Antibody Fv substitutions against an Ordospora small nuclear ribonucleoprotein

The target was a small nuclear ribonucleoprotein from Ordospora, possibly just one domain of it: MGRNAVPSLAKLLHTQVVIKMSNGVVLEGVILGYDAYMNAVLSDISEPEGMPFSVIVRGEFVESIVPVDKSE

The starting Fv, numbered sequentially along each chain, was: VH: QVQLVQSGAEVKKPGASVKVSCKASGYIFLKYEMNWVRQAPGQGLEWIGWIIINVGMIKYNEKFKGRVTMTRDTSISTAYMELSRLRSDDTAVYYCATLVFRGREKSMYWGQGTLVTVSS VL: DIQMTQSPSSLSASVGDRVTITCKASQNIDDSLAWFQQKPGKAPKALIYSADDLESGVPSRFSGSGSGTDFTLTISSLQPEDFATYYCQQYYEQELTFGQGTKLEIK

This is the structural model for those sequences.
Amino acid sequence: MGRNAVPSLAKLLHTQVVIKMSNGVVLEGVILGYDAYMNAVLSDISEPEGMPFSVIVRGEFVESIVPVDKSE
Amino acid sequence: QVQLVQSGAEVKKPGASVKVSCKASGYIFLKYEMNWVRQAPGQGLEWIGWIIINVGMIKYNEKFKGRVTMTRDTSISTAYMELSRLRSDDTAVYYCATLVFRGREKSMYWGQGTLVTVSS
Amino acid sequence: DIQMTQSPSSLSASVGDRVTITCKASQNIDDSLAWFQQKPGKAPKALIYSADDLESGVPSRFSGSGSGTDFTLTISSLQPEDFATYYCQQYYEQELTFGQGTKLEIK
């Protein structure tokens, strides 16, 4: 079972990312963990505003994940 | 200041259970994961597992799966680790530790440790 | 799981010496490597993350290098307070693992 259009989550663990969902939603936050079923926990969410501290992002609905490699 | 304050030392008999608490302050408890790590006398560090506080997602070290339960009470900013069916080789100092982010910078903060002694 | 092997298991050195401790991962972990210092009776203290990123407040005599499978912690001029056990730890996988430790003794 592979991750659809999603790079290896191991390389993204504990990093700031921008996630584009297949429904057009864009999330920015930190990946704290993931499970074997491609569900990831995104925390410290800066985009969109007003989000809970953490959400579970299902991998099957992810279009892309791009790390934010620049320093703050 | 980030602070993790753990419950006091425990003495247990083989077959019993122990529940160690870790009260967090100085940061937003819901934002981060909590790790549990132990160190047997004279030995190295051994990771037990983590829990992502807000959502409750858990990862256990396979060595402890079936005997360890991690929980939290967000209303009092406290994480718990319970180890059951204790054996003498479970004697160790048990630590909680959290990884806190500031942008790309990461800092790990540790509790003071809880000595659990298992003896007959 | 990813196994971390430290070398040496112990070493003795004098104040002012340059000390090098190595850590080898059983598979590629990129730069997802941390170093910790632990003094007797105390909790571990983070020194370095991302193989070479020094934690705030850690003296500049500490440095880290490496990527992939081979990593090094260096103390450029050993001080009496550096007597401790040092651990490497990978966080490339969610199942974290530590090296067995390197005990540094001051002559």

All structures and binding effects here were inferred by computation rather than observed.

Once heavy-chain p.Phe101Met was introduced, predicted binding stayed about the same. Phe101, in CDR-H3, had rested against target His14, Val30 and Leu32. Methionine kept His14 and Val30 but let go of Leu32, suggesting that a flexible hydrophobic side chain could stand in for the ring. The starting design remained the template, the best design so far and the basis for the next mutant.

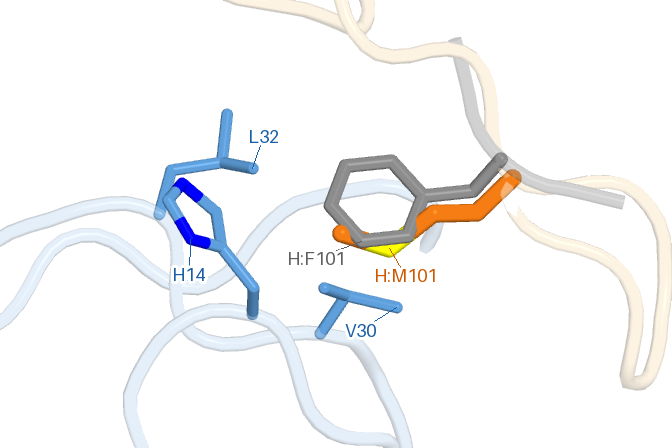
Heavy-chain p.Phe101Met beside target His14, Val30 and Leu32, with the old side chain gray, the new one orange and target residues blue. These views use one predicted model apiece and draw its polar contacts as dashes; the discussion ignores those that don't recur across predictions.

Against the template, heavy-chain p.Asn54Thr + p.Arg104Tyr lost on predicted affinity. Asn54 in CDR-H2 had touched target Ser54, while Arg104 in CDR-H3 had lain against target Asp69 and hydrogen-bonded to its backbone. Tyrosine lacks arginine's charge and flexibility, which may have mattered, but the mutant could not be placed reliably and neither substitution could be singled out. Both were dropped.

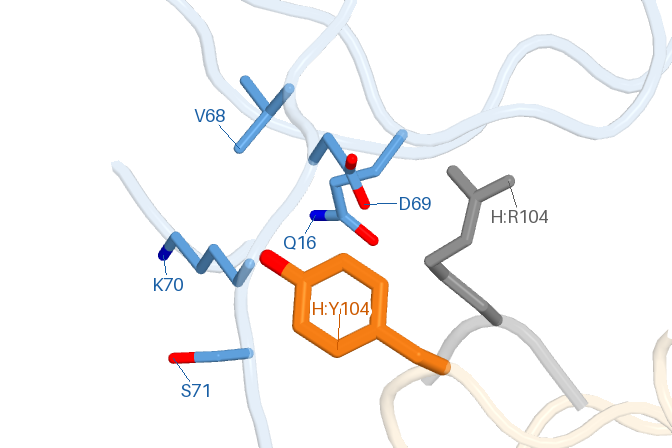
Heavy-chain p.Arg104Tyr with target Gln16 and Val68 through Ser71.

The heavy-chain p.Tyr32Val + p.Leu99Ala mutant was expected to bind less tightly than the template. Tyr32 in CDR-H1 had only grazed target Leu32, and Leu99 in CDR-H3 had sat against target His14. Shrinking both could have left a gap or loosened the loops, though there was no dependable model of the complex to check this against. The template stayed.

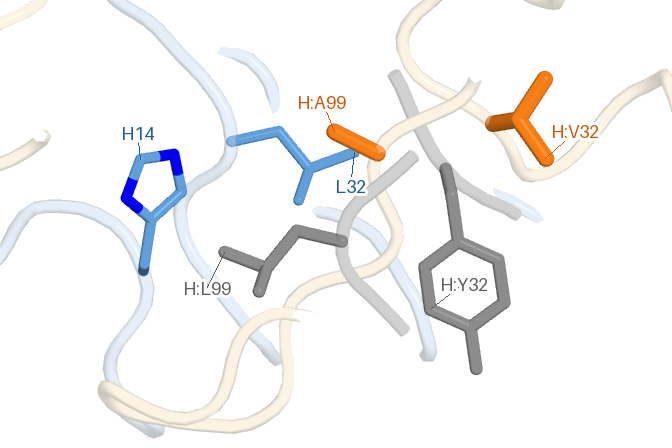
Heavy-chain p.Tyr32Val + p.Leu99Ala near target His14 and Leu32.

For heavy-chain p.Glu33Ser + light-chain p.Tyr92Phe versus the template, the predicted advantage went to the template. Glu33 in CDR-H1 had hydrogen-bonded to target His14, and Tyr92 in CDR-L3 had leaned on target Ala10. The pair removed a carboxylate and a phenolic hydroxyl, but the mutant's placement was too uncertain to say which mattered. It was discarded.

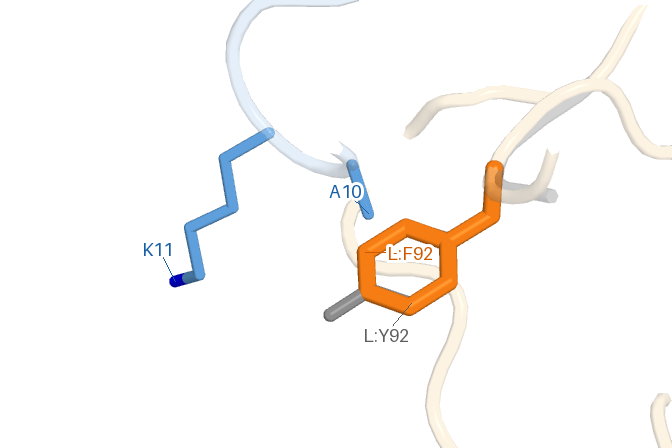
Light-chain p.Tyr92Phe near target Ala10 and Lys11, with the mutant laid onto the earlier design's pose.

With heavy-chain p.Ile28Tyr + p.Val55Ser in place, predicted binding fell. Ile28 in CDR-H1 had met target Phe53, and Val55 in CDR-H2 had nestled against target Val41, Ser54 and Ile56. A polar serine would plausibly suit that largely hydrophobic patch poorly, but the bulky tyrosine could also have been responsible. No trustworthy binding arrangement emerged, and neither substitution was kept.

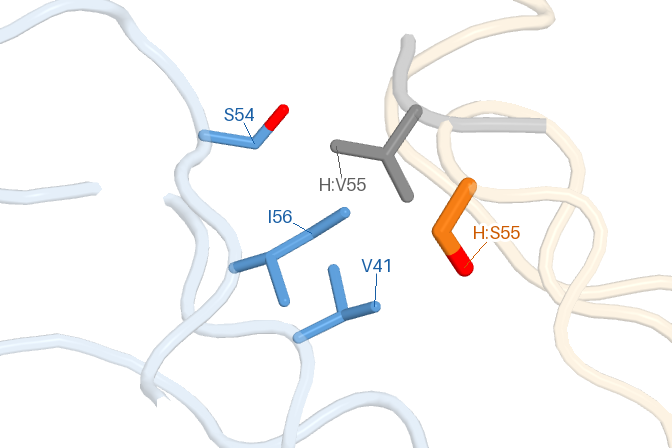
Heavy-chain p.Val55Ser beside target Val41, Ser54 and Ile56.

Once light-chain p.Tyr92Thr was made, the modelled interaction remained about as strong. Where tyrosine had pressed against target Ala10, threonine merely brushed Ala10 and Tyr34, and heavy-chain Val55 lost touch with target Ile56. The ring therefore seemed dispensable, although removing it gained nothing and the template was retained.

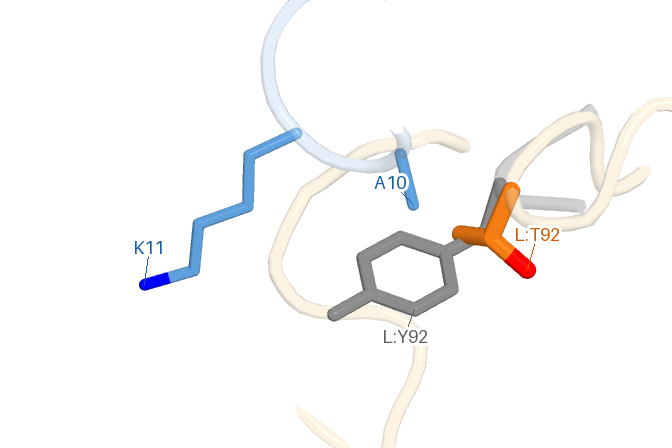
Light-chain p.Tyr92Thr near target Ala10 and Lys11.

Compared with the template, heavy-chain p.Met57Trp + p.Lys106Arg won on predicted affinity by a wide margin. Met57 in CDR-H2 had covered target Tyr34 and Val41, and tryptophan extended that to Asp35, Asn39 and Ile56. In CDR-H3, Lys106 had lain against target His14 and hydrogen-bonded to its backbone, whereas arginine made only glancing contact. The broad indole looked the likelier source of the gain, but the substitutions were not separated. This mutant became the template.

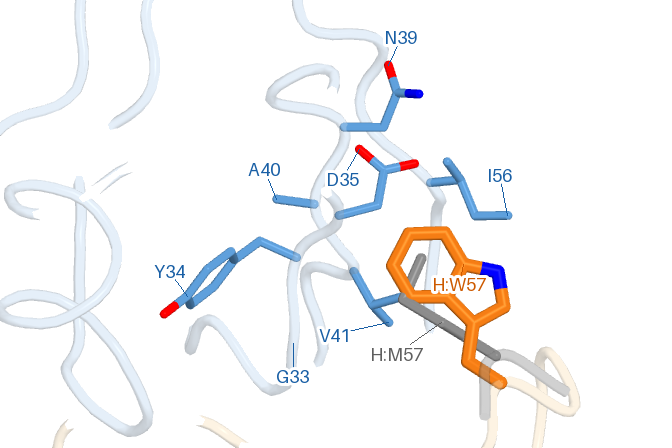
Heavy-chain p.Met57Trp among target Gly33, Tyr34, Asp35, Asn39, Ala40, Val41 and Ile56.

The heavy-chain p.Arg104Asp + light-chain p.Tyr91Val mutant was predicted to bind more weakly than this template. Arg104 had stretched along target Val68, Lys70 and Glu72, hydrogen-bonding to the backbones of Asp69 and Glu72. Aspartate held no lasting contact, perhaps being too short and too negative for that acidic tail. At light-chain 91 in CDR-L3, both tyrosine and valine just skimmed target Leu13. Heavy-chain Tyr32 also lost its packing against target Asp44. The causes could not be disentangled, and the pair was dropped.

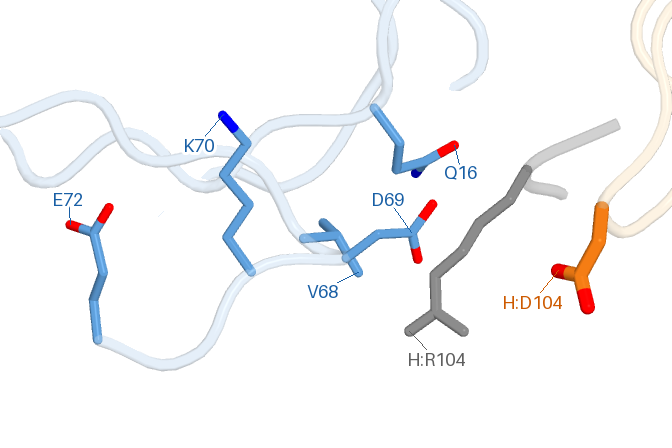
Heavy-chain p.Arg104Asp with target Gln16, Val68, Asp69, Lys70 and Glu72.

Between light-chain p.Leu96Tyr and the template, the computed advantage lay with the mutant. Leu96 in CDR-L3 had made no persistent contact, while the longer tyrosine just reached target Leu13 and His14. It may have filled spare room or supported neighboring loops, since such light contact hardly explained the gain. Tyr96 was carried forward.

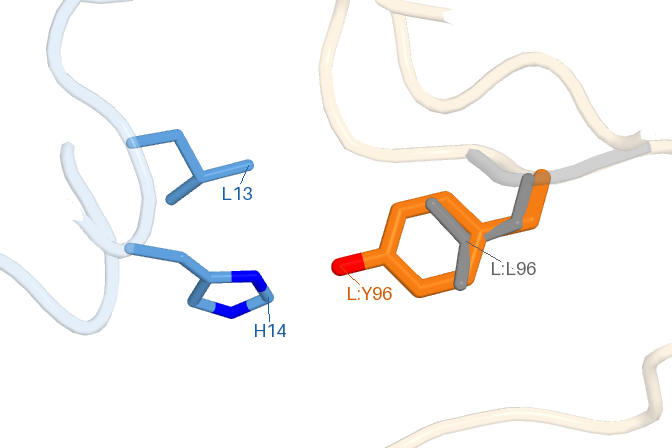
Light-chain p.Leu96Tyr near target Leu13 and His14.

With heavy-chain p.Glu33Ser + light-chain p.Glu55Met in place, predicted binding rose. Serine gave up the hydrogen bond from Glu33 to target His14 and only grazed target Leu32. Light-chain 55, in CDR-L2, had no stable target contact as either residue. However, light-chain framework Tyr49 now lay against His14 and hydrogen-bonded to it, and heavy-chain Arg106 gained a hydrogen bond to its backbone.

Removing two carboxylates may have let the surroundings of His14 rearrange. Since p.Glu33Ser had also appeared in a weaker mutant, its value may have depended on context, or the methionine may have supplied the benefit. Both substitutions entered the template.

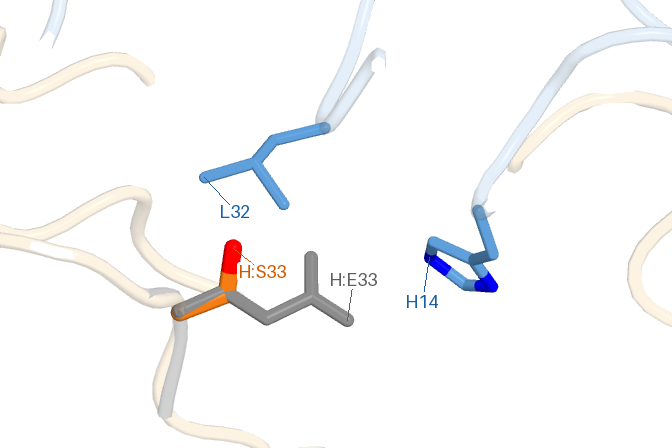
Heavy-chain p.Glu33Ser near target His14 and Leu32.

Once heavy-chain p.Leu99Phe was introduced, the predicted interaction weakened sharply. Leucine had fitted against target His14, but phenylalanine found no consistent contact. Elsewhere on the heavy chain, Lys31 traded packing on target Phe53 for Asp44, Tyr32 lost its packing against Asp44, Asn54 switched to hydrogen bonding with target Ser54, and Phe101 picked up target Leu32. The reshuffling suggested that the ring did not fit and shifted the interface. Leu99 stayed.

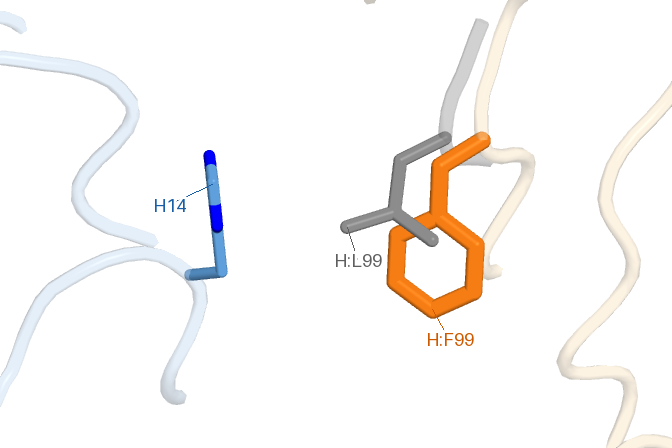
Heavy-chain p.Leu99Phe beside target His14.

Against the template, heavy-chain p.Ile28Met + p.Glu105Ser roughly tied on predicted affinity. Methionine lay against target Phe53 as isoleucine had, and position 105 in CDR-H3 had no regular target contact before or after. An aliphatic swap alongside a change away from the contact surface apparently altered little, and neither was adopted.

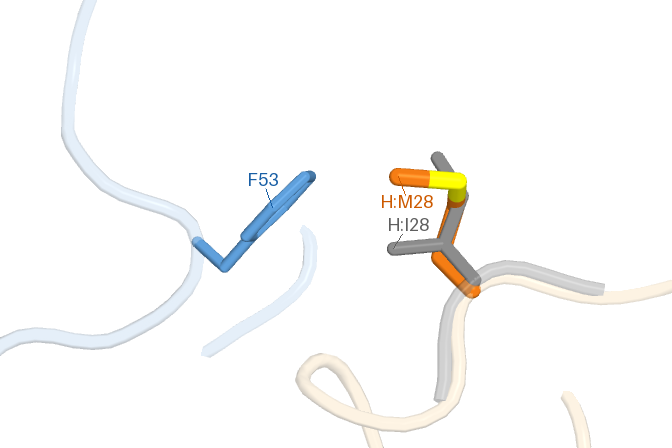
Heavy-chain p.Ile28Met beside target Phe53.

The heavy-chain p.Gly103Asp mutant was expected to bind much as the template did. Gly103 in CDR-H3 had brushed target Gln16, and aspartate made no sustained contact. Neighboring Arg104 gained a salt bridge to target Glu28, but that brought no net benefit, so glycine was kept.

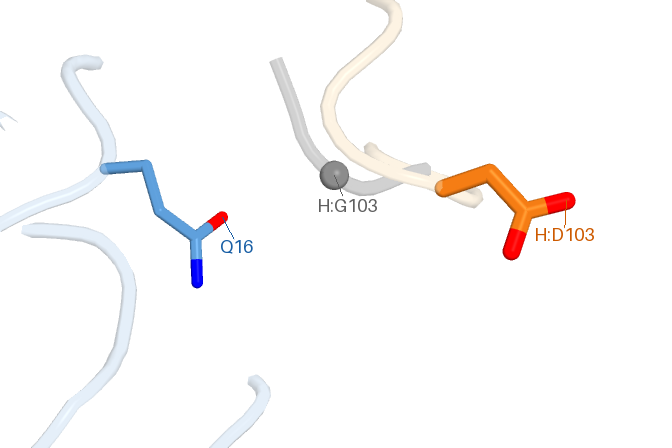
Heavy-chain p.Gly103Asp near target Gln16.

For heavy-chain p.Leu99His versus the template, prediction strongly favored the template. Histidine scarcely reached target His14, where leucine had packed, and heavy-chain Tyr32 again lost its packing against target Asp44. Both rings had now fared badly, and alanine had featured in a weaker double mutant, so this site seemed to prefer leucine's aliphatic shape and intermediate size. The template was unchanged.

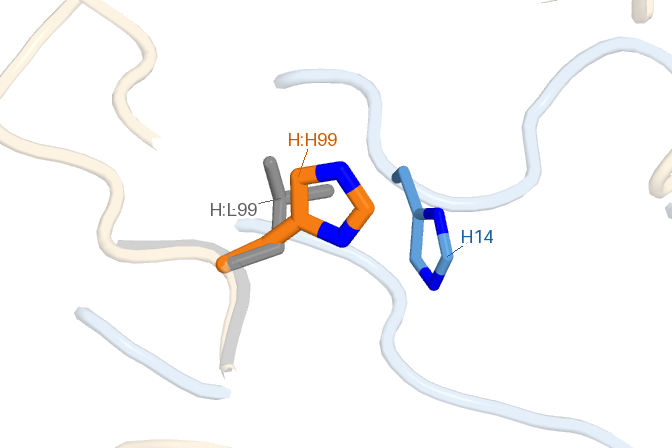
Heavy-chain p.Leu99His beside target His14.

With heavy-chain p.Ile28Val in place, predicted binding stayed about level. Valine was one carbon smaller but still rested on target Phe53. Together with the methionine result, this suggested that a modest aliphatic side chain was enough there. Ile28 was retained.

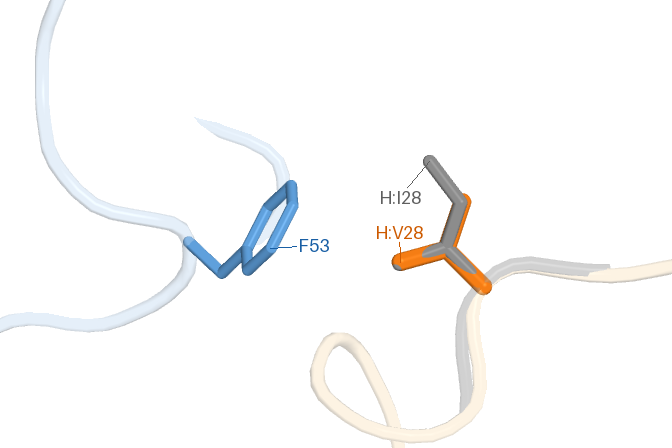
Heavy-chain p.Ile28Val beside target Phe53.

Once heavy-chain p.Trp57Met + p.Arg106Lys restored the starting residues at those positions, the modelled interaction weakened. Methionine kept target Tyr34 and Val41 but gave up Asp35, Asn39 and Ile56. Lysine lost arginine's hydrogen bond to the target His14 backbone and only skimmed that residue. A salt bridge gained between light-chain Asp30 and target Lys11 apparently did not compensate. This supported keeping Trp57 and Arg106, though still only as a pair.

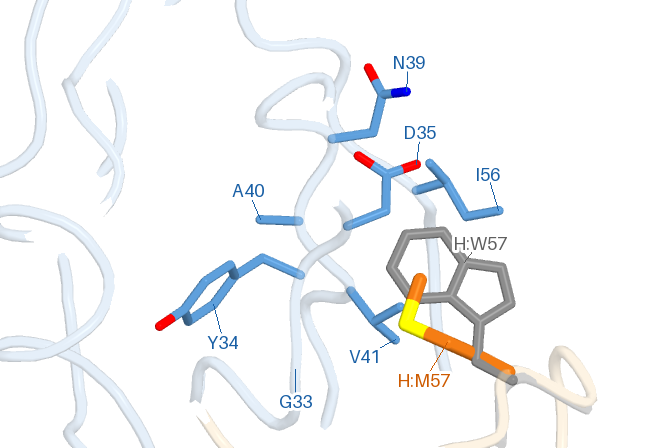
Heavy-chain p.Trp57Met among target Gly33, Tyr34, Asp35, Asn39, Ala40, Val41 and Ile56.

Against the template, heavy-chain p.Trp57Met + light-chain p.Tyr96Leu lost heavily on predicted affinity. Trp57 had spanned target Tyr34, Asp35, Asn39, Val41 and Ile56, while Tyr96 had lightly touched target His14. With both reverted, the Fv could not be positioned with confidence, even though heavy-chain Arg106 remained. That was consistent with both aromatics contributing, without showing their shares, and both were kept.

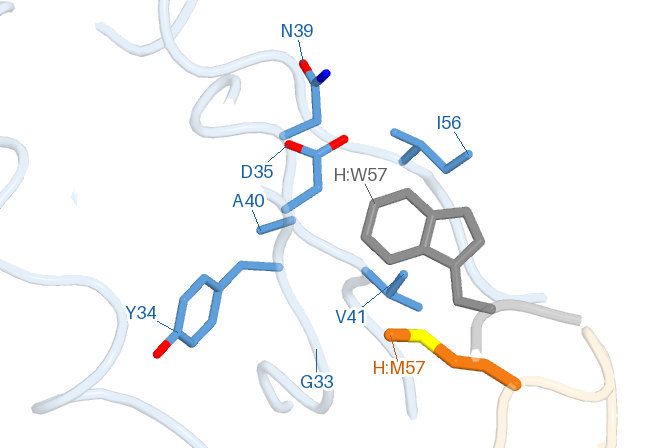
Heavy-chain p.Trp57Met with target Gly33 through Asp35, Asn39 through Val41, and Ile56.

The best design overall carried heavy-chain p.Glu33Ser + p.Met57Trp + p.Lys106Arg and light-chain p.Glu55Met + p.Leu96Tyr. It was predicted to bind far better than the starting Fv, with moderate confidence in the modelled interface.

Its sequence was: VH: QVQLVQSGAEVKKPGASVKVSCKASGYIFLKYSMNWVRQAPGQGLEWIGWIIINVGWIKYNEKFKGRVTMTRDTSISTAYMELSRLRSDDTAVYYCATLVFRGRERSMYWGQGTLVTVSS VL: DIQMTQSPSSLSASVGDRVTITCKASQNIDDSLAWFQQKPGKAPKALIYSADDLMSGVPSRFSGSGSGTDFTLTISSLQPEDFATYYCQQYYEQEYTFGQGTKLEIK

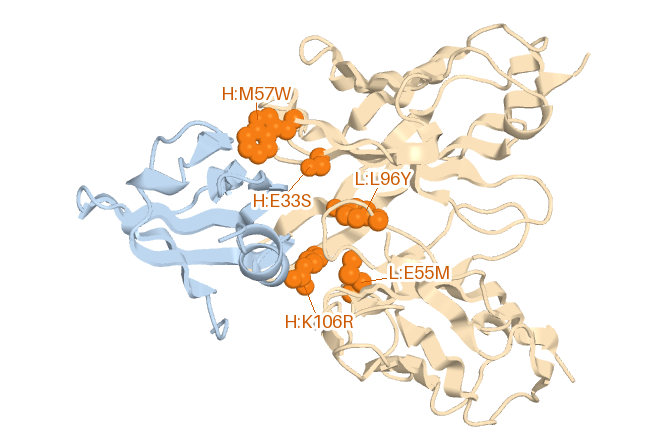
The whole final complex, with the target pale blue, the binder pale orange and side chains differing from the start shown as orange spheres.

Overall, the predictions favored broad coverage of the target surface around Tyr34, Val41 and Ile56, with tryptophan at heavy-chain 57 and hydrophobic Ile52 and Val55 alongside. Around target His14, they favored leucine at heavy-chain 99, phenylalanine or methionine at heavy-chain 101, and hydrogen bonds from heavy-chain Arg106 and light-chain Tyr49. Tyrosine at light-chain 96 helped on its own, while heavy-chain Ser33 and light-chain Met55 were supported only together.

Target Phe53 accepted isoleucine, valine or methionine at heavy-chain 28. Heavy-chain Lys31 and Tyr32 supplied a salt bridge and a hydrogen bond to target Asp44, and light-chain Gln94 hydrogen-bonded to the target Tyr34 backbone, although none of these was varied alone. Light-chain 92 and heavy-chain 103 and 105 tolerated some change without benefit.

The predictions argued most clearly against phenylalanine or histidine at heavy-chain 99, and against giving up heavy-chain Trp57 together with light-chain Tyr96. More tentatively, since the evidence came from double mutants, they disfavored serine at heavy-chain 55 and replacing heavy-chain Arg104 with aspartate or tyrosine.